# Designing a minibinder against dihydrofolate reductase

The target is dihydrofolate reductase from a Gammaproteobacteria bacterium, an enzyme that reduces dihydrofolate to tetrahydrofolate. The site combines short helical stretches with neighboring loops.

Target sequence: MTLAVICAMSKNRVIGKDNGLPWHLPGDLKHFKQTTLGSPIIMGRKTWESIGRPLPNRINIIVSRSGEIRTDGVKTLSSLADALELAEKSLMNVDSNEIFVIGGAELYKEAFPLAGRLYLTRVDSVIKGDTYLEGFEEADWVEVSRKHFDAANSEGHNYSICVLDRRRNLL

Starting binder, 82 residues: MTIEEAKEYRKNHDLEEVIRFLNGEVLTNEEIGKILRSQHNIKAFLKNVDKFLKKAVKKGKITEEEAKEYAEILVIARLEQF

The predicted pose of the binder on its target:
């Protein structure tokens, strides 16, 4: 099994503003859906609250230290370690070998030391935000795929959807 | 534009395509942009949709009933994006 992180960040490493994303990227949400369909997804409480429903056709696991979330179709655990254990067991019943951490910032930071793959959308703009990607070191990763998208209009952003694998021979 | 038409259209289209297909001249490009940028946060999304459609009702572009229907279509389309 592979732990993957999926996220988008600006040129200045912003990943959020006001509990949301400070951009609209045509095609990025479709990429998110297509990439994660059929796999377990792990998210923090704030990310869960932003989405507002369980995501269909994926096992939804929420990490929350502050208590259970009583919604049909989600499972709540108190740590990333417990979430990974549950997600790994669930892989026996699906055609995927990947587990996804989909946010927020604290979970990304906890996941990066454990992750073998990163699905990173790079937004080619400096954007004001209040939440930044931490724990990601470029030197630890090798880009294996990239697809570039031009801004749809003057208010949009250029961006690239990148796939990175963790370097195997880190000393 | 009816709920049934929006339900069918949204199956193969993203939120921006749904909005621009349904909108005509109800919302401005700036308002559409703010809605699209907020689609990842349901509270911010609902706040923008409510605010801008109420403004459109006040300006006489749509009735209150039409605004409710438009809002429902957008909420459904947003939920389908993930």
């Amino acid at each position: 099994m592979t732990l993957a992180v999926i996220c988008a960040m600006s040129k200045n490493r912003v990943i959020g503003k006001d509990n949301g994303l400070p951009w609209h990227l045509p095609g990025d949400l479709k990429h998110f859906k297509q990439t994660t369909l059929g796999s377990p997804i792990i998210m923090g409480r704030k990310t869960w609250e932003s989405i507002g429903r369980p995501l269909p056709n994926r096992i939804n696991i929420i990490v929350s230290r502050s208590g259970e979330i009583r919604t049909d179709g989600v499972k709540t655990l108190s740590s990333l370690a417990d979430a990974l254990e549950l997600a790994e067991k669930s892989l026996m019943n699906v055609d995927s070998n990947e587990i996804f951490v989909i946010g927020g910032a604290e979970l990304y930071k906890e996941a990066f030391p454990l992750a073998g793959r990163l699905y990173l959308t790079r937004v080619d703009s400096v954007i004001k935000g209040d939440t930044y990607l931490e724990g990601f070191e470029e030197a630890d990763w090798v880009e294996v795929s990239r697809k570039h998208f031009d801004a749809a209009n003057s208010e949009g952003h250029n961006y690239s959807i990148c796939v990175l694998d963790r370097r195997r021979n880190l000393l | 534009m009816t709920i049934e038409e929006a339900k069918e259209y949204r199956k193969n289209h993203d939120l921006e395509e749904v909005i621009r297909f349904l909108n005509g001249e109800v919302l401005t490009n700036e308002e559409i942009g703010k809605i699209l940028r907020s689609q990842h946060n349901i509270k911010a999304f609902l706040k923008n949709v409510d605010k801008f459609l109420k403004k459109a009702v006040k300006k006489g572009k749509i009735t209150e009933e039409e605004a409710k229907e438009y809002a429902e279509i957008l909420v459904i389309a947003r939920l389908e994006q993930f």

On the target, the site takes in a loop around Asn19, Leu21 and His24, a helix bearing Leu29 and Lys33, and a stretch from Ser50 to Arg58. All structures and binding outcomes here are computed predictions, with no experimental measurements behind them. Each candidate carries binder mutations made on the running best, initially the starting design.

## 1. Thr28Ser and Leu79Asp

Binder Thr28 has no lasting target contact, while Leu79 rests against the target's Arg53. This pair, compared with the running best, is predicted to reduce affinity and is dropped. The model cannot place the candidate reliably. Aspartate could in principle pair with arginine, but may compensate poorly for leucine's lost nonpolar surface.

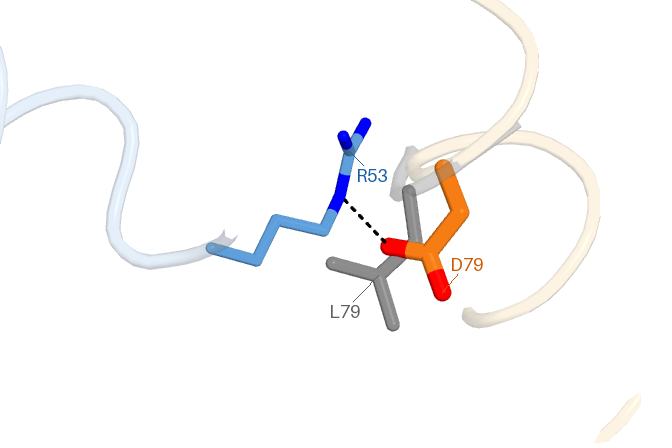
Leu79Asp beside Arg53, with the old side chain gray, the new one orange and target residues blue. Only one of the repeated predictions is pictured each time, with dashes for its possible hydrogen bonds; only those that persist from model to model count as bonds in the text.

## 2. Leu36Thr, Glu80Ile and Phe82Val

Binder Leu36 lies against target His24, and the backbone of Glu80 hydrogen-bonds to target Lys33. Phe82 covers the target's Leu29 and Leu55, with its backbone bonded to Arg58. Our model estimates that these mutations diminish binding, so the running best stands. No dependable pose emerges. Smaller side chains at 36 and 82 plausibly leave target surface uncovered.

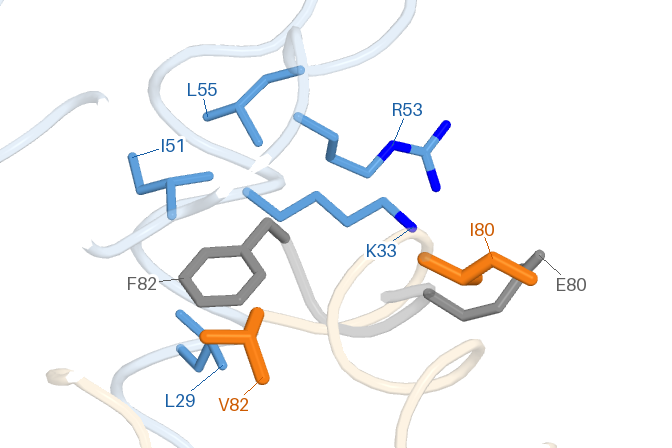
Phe82Val and Glu80Ile, laid onto the earlier pose, near target Leu29, Lys33 and Leu55.

## 3. Tyr9Phe and Glu16Asp

Both positions are helical: binder Tyr9 makes no steady target contact, and Glu16 hydrogen-bonds to target His24. For this pair, the model expects binding to fall, and neither mutation is kept. The placement is uncertain. Aspartate keeps the charge but may be too short to reach the histidine, though the Tyr9 change could also matter.

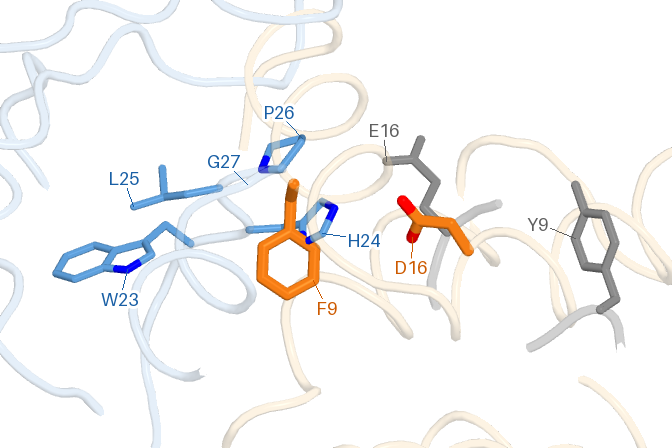
Glu16Asp and Tyr9Phe, overlaid on the earlier pose, with target Trp23 through Gly27.

## 4. Glu16Ala and Leu79Phe

Binder Glu16 supplies the hydrogen bond to target His24, and Leu79 leans on target Arg53. The pair is predicted to reduce affinity sharply and is discarded. There is no trustworthy complex to inspect. Alanine cannot form the side-chain bond, and phenylalanine may be too bulky beside the arginine.

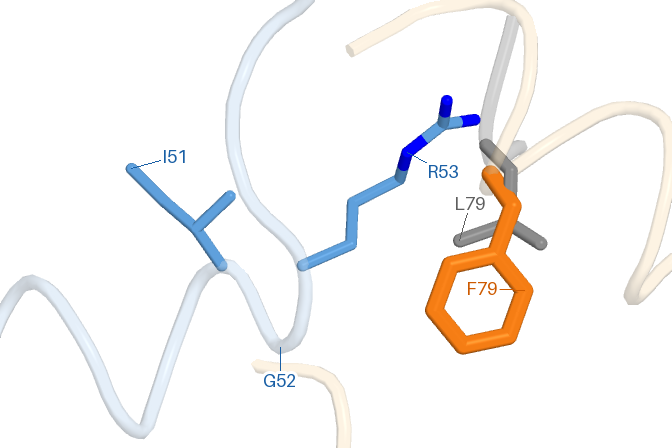
Leu79Phe, laid onto the earlier pose, beside target Ile51, Gly52 and Arg53.

## 5. Leu36Ile, Ile42Leu and Arg78Glu

Binder Leu36 contacts target His24, Ile42 shares a backbone-to-backbone hydrogen bond with target Ser50, and Arg78 bonds to the backbone of target Ser50 and Ile51. Our model estimates that these mutations leave binding about the same, so the running best stays.

The pose shifts. Ile36 still meets His24, and Leu42 keeps the Ser50 bond while adding contact with target Gly52. Glu78 turns to target Arg53, forming a salt bridge and a hydrogen bond from its own backbone. Binder His40 gains a bond to Ser50, and Phe82 reaches target Phe32. These gains may simply offset the lost arginine bonds.

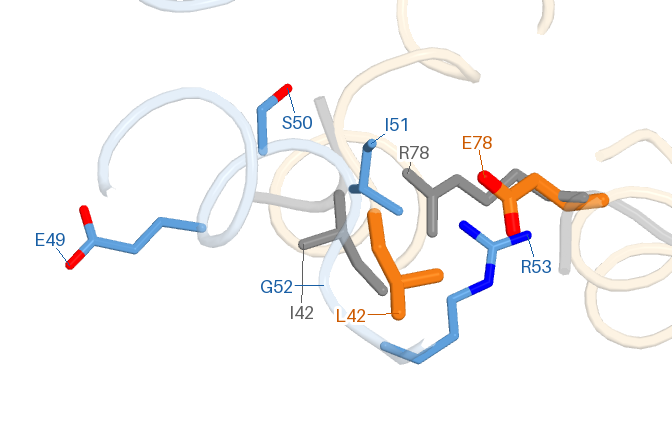
Ile42Leu and Arg78Glu beside target Glu49 through Arg53.

## 6. Arg37Lys and Leu79Asn

Binder Arg37 only grazes the target's Leu21, Trp23 and His24, and Leu79 sits against target Arg53. For this pair, the model expects binding to rise, making it the running best.

In a shifted pose, Lys37 remains peripheral, while Asn79 keeps the Arg53 contact and adds a hydrogen bond from its own backbone. A compact, neutral polar residue may suit this charged neighbor, though the two mutations' contributions cannot be separated.

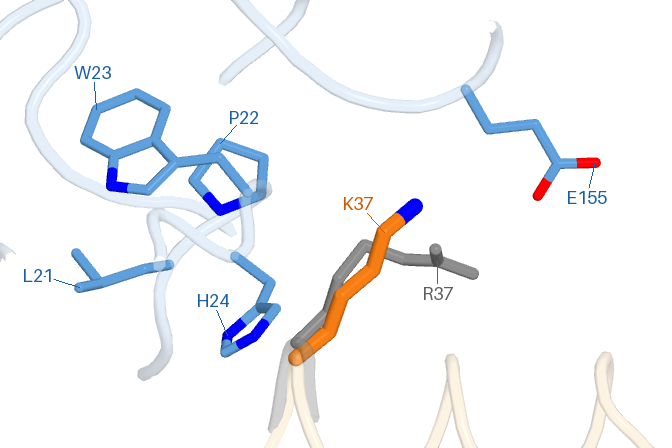
Arg37Lys near target Leu21, Trp23 and His24.

## 7. Glu80Ile and Phe82Lys

Binder Glu80 and Phe82 bond through their backbones to target Lys33 and Arg58, respectively, and Phe82 also covers target Leu29 and Leu55. These mutations are predicted to reduce affinity greatly and are set aside. The model finds no convincing arrangement. Removing an acid and putting lysine on a leucine patch flanked by basic residues probably mismatches both charge and polarity.

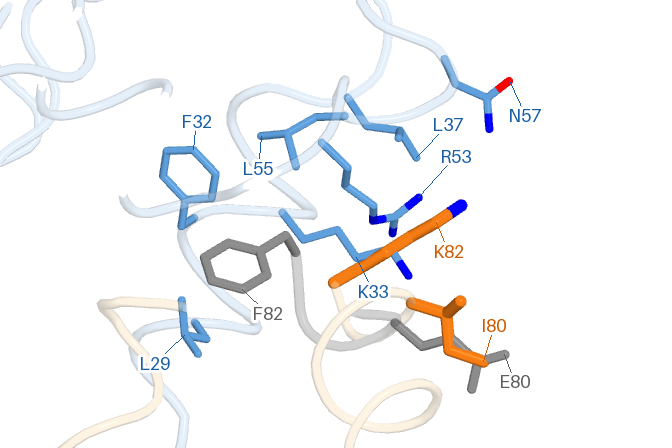
Phe82Lys and Glu80Ile, overlaid on the earlier pose, near target Leu29, Lys33 and Leu55.

## 8. Gln39Ile and Arg78Glu

Binder Gln39 hydrogen-bonds to target His24 and touches Leu29, while Arg78 holds the backbone of target Ser50 and Ile51. Our model estimates that the pair diminishes binding severely, and it is not kept. The pose is unresolved. Both side chains lose their hydrogen-bond donors, but candidate 5 tolerates Glu78, so its effect likely depends on the surrounding residues.

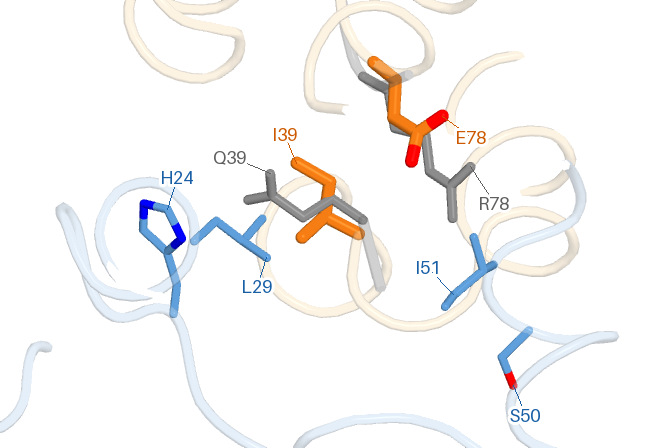
Arg78Glu and Gln39Ile, laid onto the earlier pose, with target His24, Leu29, Ser50 and Ile51.

## 9. Lys37Leu, Asn79Leu and Glu80Lys

Binder Lys37 skims the target loop around Trp23, Asn79 touches and bonds to target Arg53, and Glu80 bonds to target Lys33. The model expects binding to fall steeply, leaving the running best unchanged. No reliable placement is found. The candidate replaces both residues gained in candidate 6, and its new lysine may be repelled by Lys33.

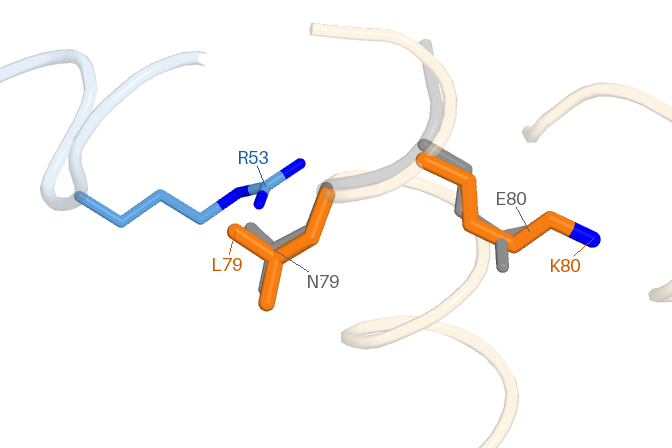
Glu80Lys and Asn79Leu, overlaid on the earlier pose, with target Arg53.

## 10. Leu36Ala and Arg78Ile

Binder Leu36 rests on target His24, and Arg78 bonds to the backbone of target Ser50 and Ile51. The pair is predicted to reduce affinity substantially and is dropped. Its docking is uncertain. Alanine offers little surface and isoleucine has no polar side-chain group, so two separate parts of the interface may loosen together.

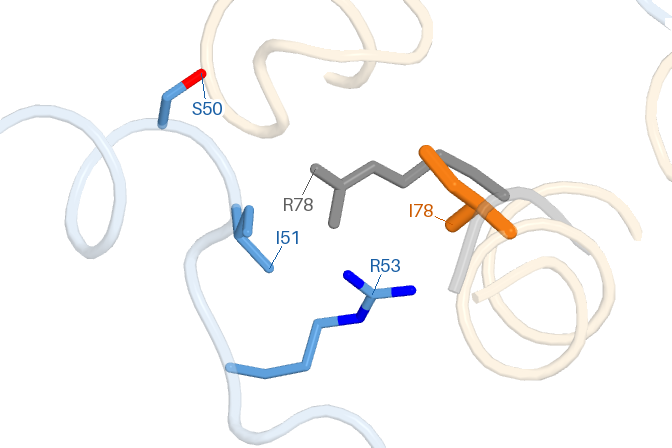
Arg78Ile beside target Ser50, Ile51 and Arg53.

## 11. Arg78Lys, Gln81His and Phe82Arg

Binder Arg78 engages the backbone of target Ser50 and Ile51, Gln81 brushes target Leu29 and Lys33, and Phe82 spans target Leu29 and Leu55. Our model estimates that this set diminishes binding markedly, and it goes no further. The complex is poorly defined. Lysine lacks arginine's broad bonding geometry, and a positive residue at 82 probably sits badly near target Arg58.

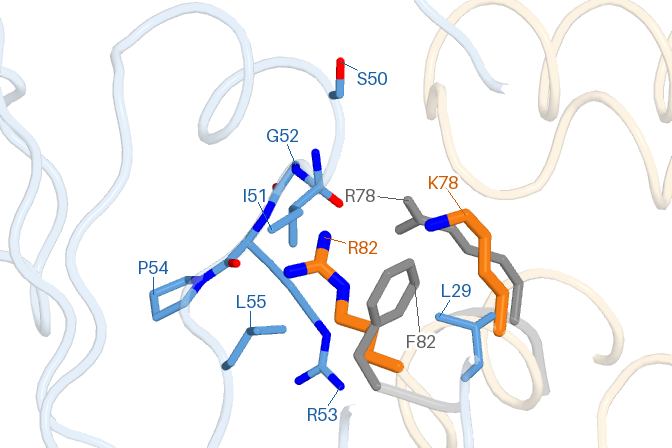
Phe82Arg and Arg78Lys, laid onto the earlier pose, with target Leu29 and Ser50 through Leu55.

## 12. His40Tyr and Glu80Asp

Binder His40, in a loop, lies against target Leu21 and Leu29, and the Glu80 backbone bonds to target Lys33. For this pair, the model expects binding to rise, and both mutations carry forward.

Tyr40 retains both leucine contacts and adds a hydrogen bond to the backbone of target Leu25. Asp80 keeps the charge and the Lys33 bond. Tyrosine's larger ring and hydroxyl offer a plausible explanation, although neither mutation is tested alone.

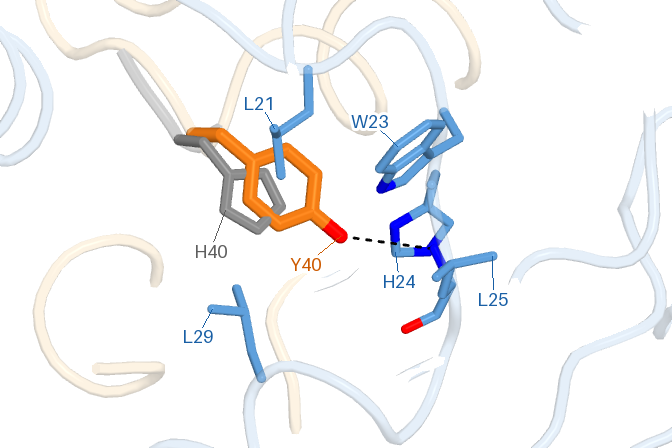
His40Tyr among target Leu21, Trp23, His24, Leu25 and Leu29.

## 13. Glu25Leu, Leu27Pro and Gln81Asp

Binder Glu25, in a helix, and Leu27, in a loop, have no persistent target contacts. Gln81 touches target Leu29. These mutations are predicted to enhance affinity, and the candidate becomes the running best.

Binder Leu25 and Pro27 stay off the interface, Asp81 still touches Leu29, and binder Gln39 loses its bond to target His24. The contacts do not explain the gain. Proline might stiffen its loop, or the acid might suit nearby basic target residues.

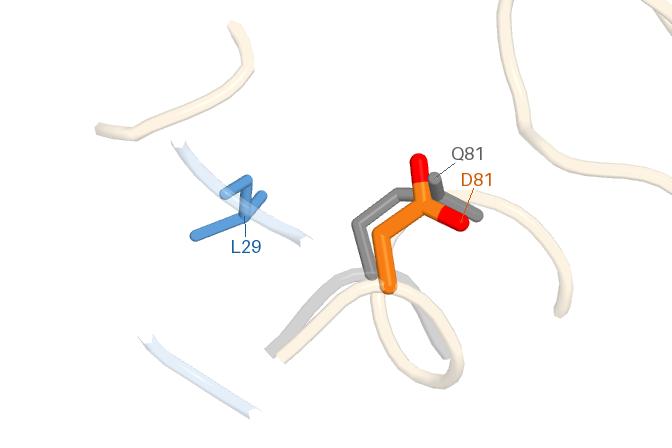
Gln81Asp beside target Leu29.

## 14. Lys37Val, Ile42Gln and Asp80Lys

Binder Lys37 now lies against target Trp23. Ile42 bonds to target Ser50 and contacts Ile51 and Gly52, while Asp80 bonds to target Lys33. Our model estimates that these mutations diminish binding, so they are not kept.

Val37 touches target Pro22 and Trp23, and the backbone bonds at 42 and 80 survive, but Gln42 loses the Ile51 contact. Poorer nonpolar packing and a positive charge near Lys33 are plausible costs.

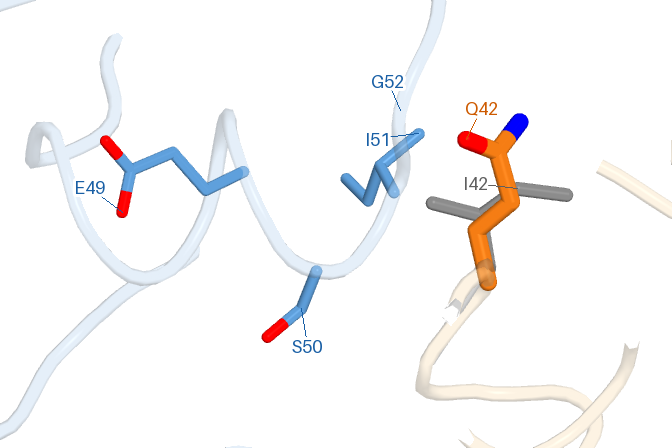
Ile42Gln beside target Glu49, Ser50, Ile51 and Gly52.

## 15. Tyr40His, Asn79Asp and Asp81Gln

In the running best, binder Tyr40, Asn79 and Asp81 contact target Leu21, Arg53 and Leu29, respectively. The model expects binding to fall a long way, and the candidate is dropped.

His40 touches Leu21 and Leu29, Gln81 keeps its contact, and Asp79 adds a salt bridge to Arg53. Binder Gln39 regains its bond to target His24, while Glu16 loses its own. That loss, or the reversions at 40 and 81, may outweigh the salt bridge.

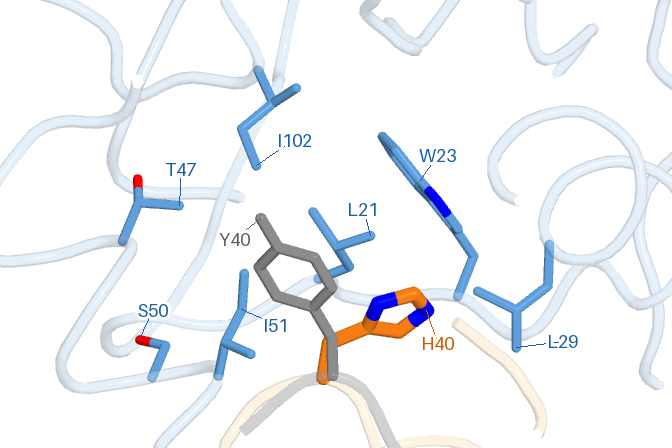
Tyr40His near target Leu21, Trp23, Leu29 and Ile51.

## 16. Leu36Glu, Asn79Arg and Asp80Leu

Binder Leu36, Asn79 and Asp80 meet target His24, Arg53 and Lys33, respectively. These mutations are predicted to reduce affinity heavily, and the running best stands. The model settles on no clear pose. Placing arginine beside Arg53 while removing a neighboring acid probably creates repulsion, and glutamate at 36 gives up nonpolar contact.

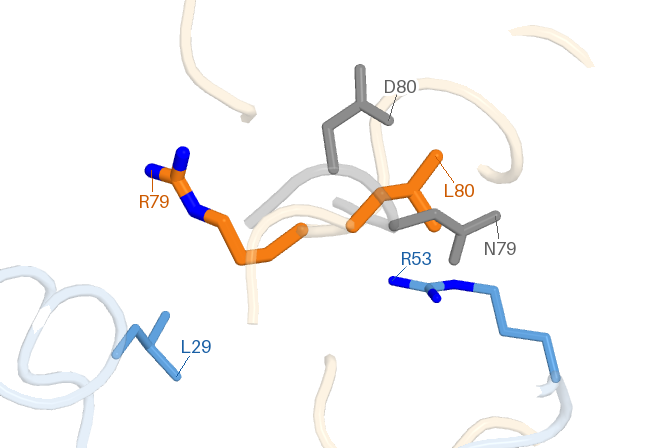
Asp80Leu and Asn79Arg with target Leu29 and Arg53.

## 17. Glu16Thr, Arg78Leu and Phe82Ala

Binder Glu16 bonds to target His24, Arg78 bonds to the backbone of target Ser50 and Ile51, and Phe82 covers target Leu29 and Leu55. Our model estimates that this set diminishes binding drastically, and it is discarded. No credible complex results. Reach, hydrogen bonding and aromatic surface are lost together, so no single cause can be assigned.

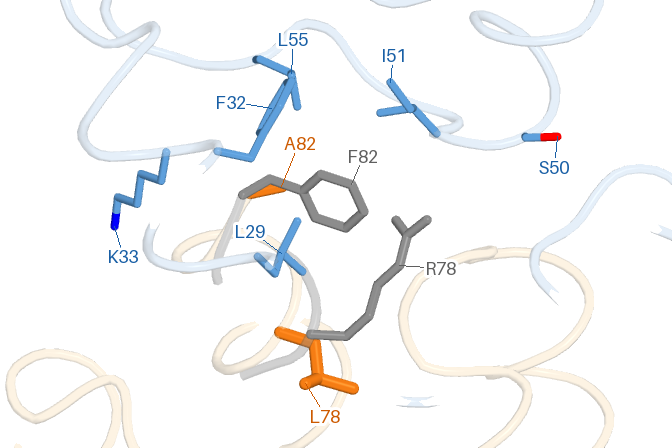
Phe82Ala and Arg78Leu, overlaid on the earlier pose, near target Leu29, Ser50, Ile51 and Leu55.

## What the predictions favor

The overall best is candidate 13, with a confidently modelled interface and far better predicted binding than the start. It carries Glu25Leu, Leu27Pro, Arg37Lys, His40Tyr, Leu79Asn, Glu80Asp and Gln81Asp.

Final sequence: MTIEEAKEYRKNHDLEEVIRFLNGLVPTNEEIGKILKSQYNIKAFLKNVDKFLKKAVKKGKITEEEAKEYAEILVIARNDDF

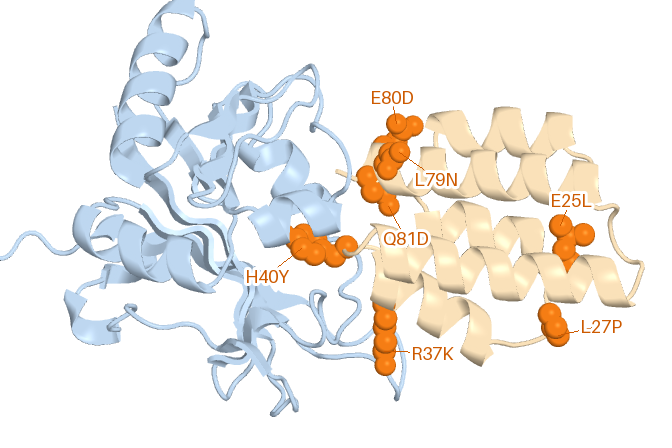
The final complex, with the target pale blue, the binder pale orange and side chains that differ from the start as orange spheres.

Because mutations come in groups, preferences at single positions are inferences. Along the target's first loop, the predictions favor a long acid at binder position 16 and a leucine-sized hydrophobe at 36, both for His24. Lys37 rests on target Trp23 and Tyr40 on target Leu21, while binder Gln39 meets target Leu29 and Asn41 bonds to the backbone of target Asn19.

Around target Ser50 and Ile51, they favor a branched hydrophobe at binder position 42 and arginine at 78. At the binder's C-terminus, they favor neutral Asn79 against target Arg53, acids at 80 and 81, and aromatic Phe82 over target Leu29 and Leu55.

The predictions argue against shrinking binder positions 16, 36 or 82, making 78 nonpolar, or adding positive charge at 79, 80 or 82, near the target's Lys33, Arg53 and Arg58. A new salt bridge is not enough to recommend a design, since neither candidate that gains one with Arg53 improves predicted binding.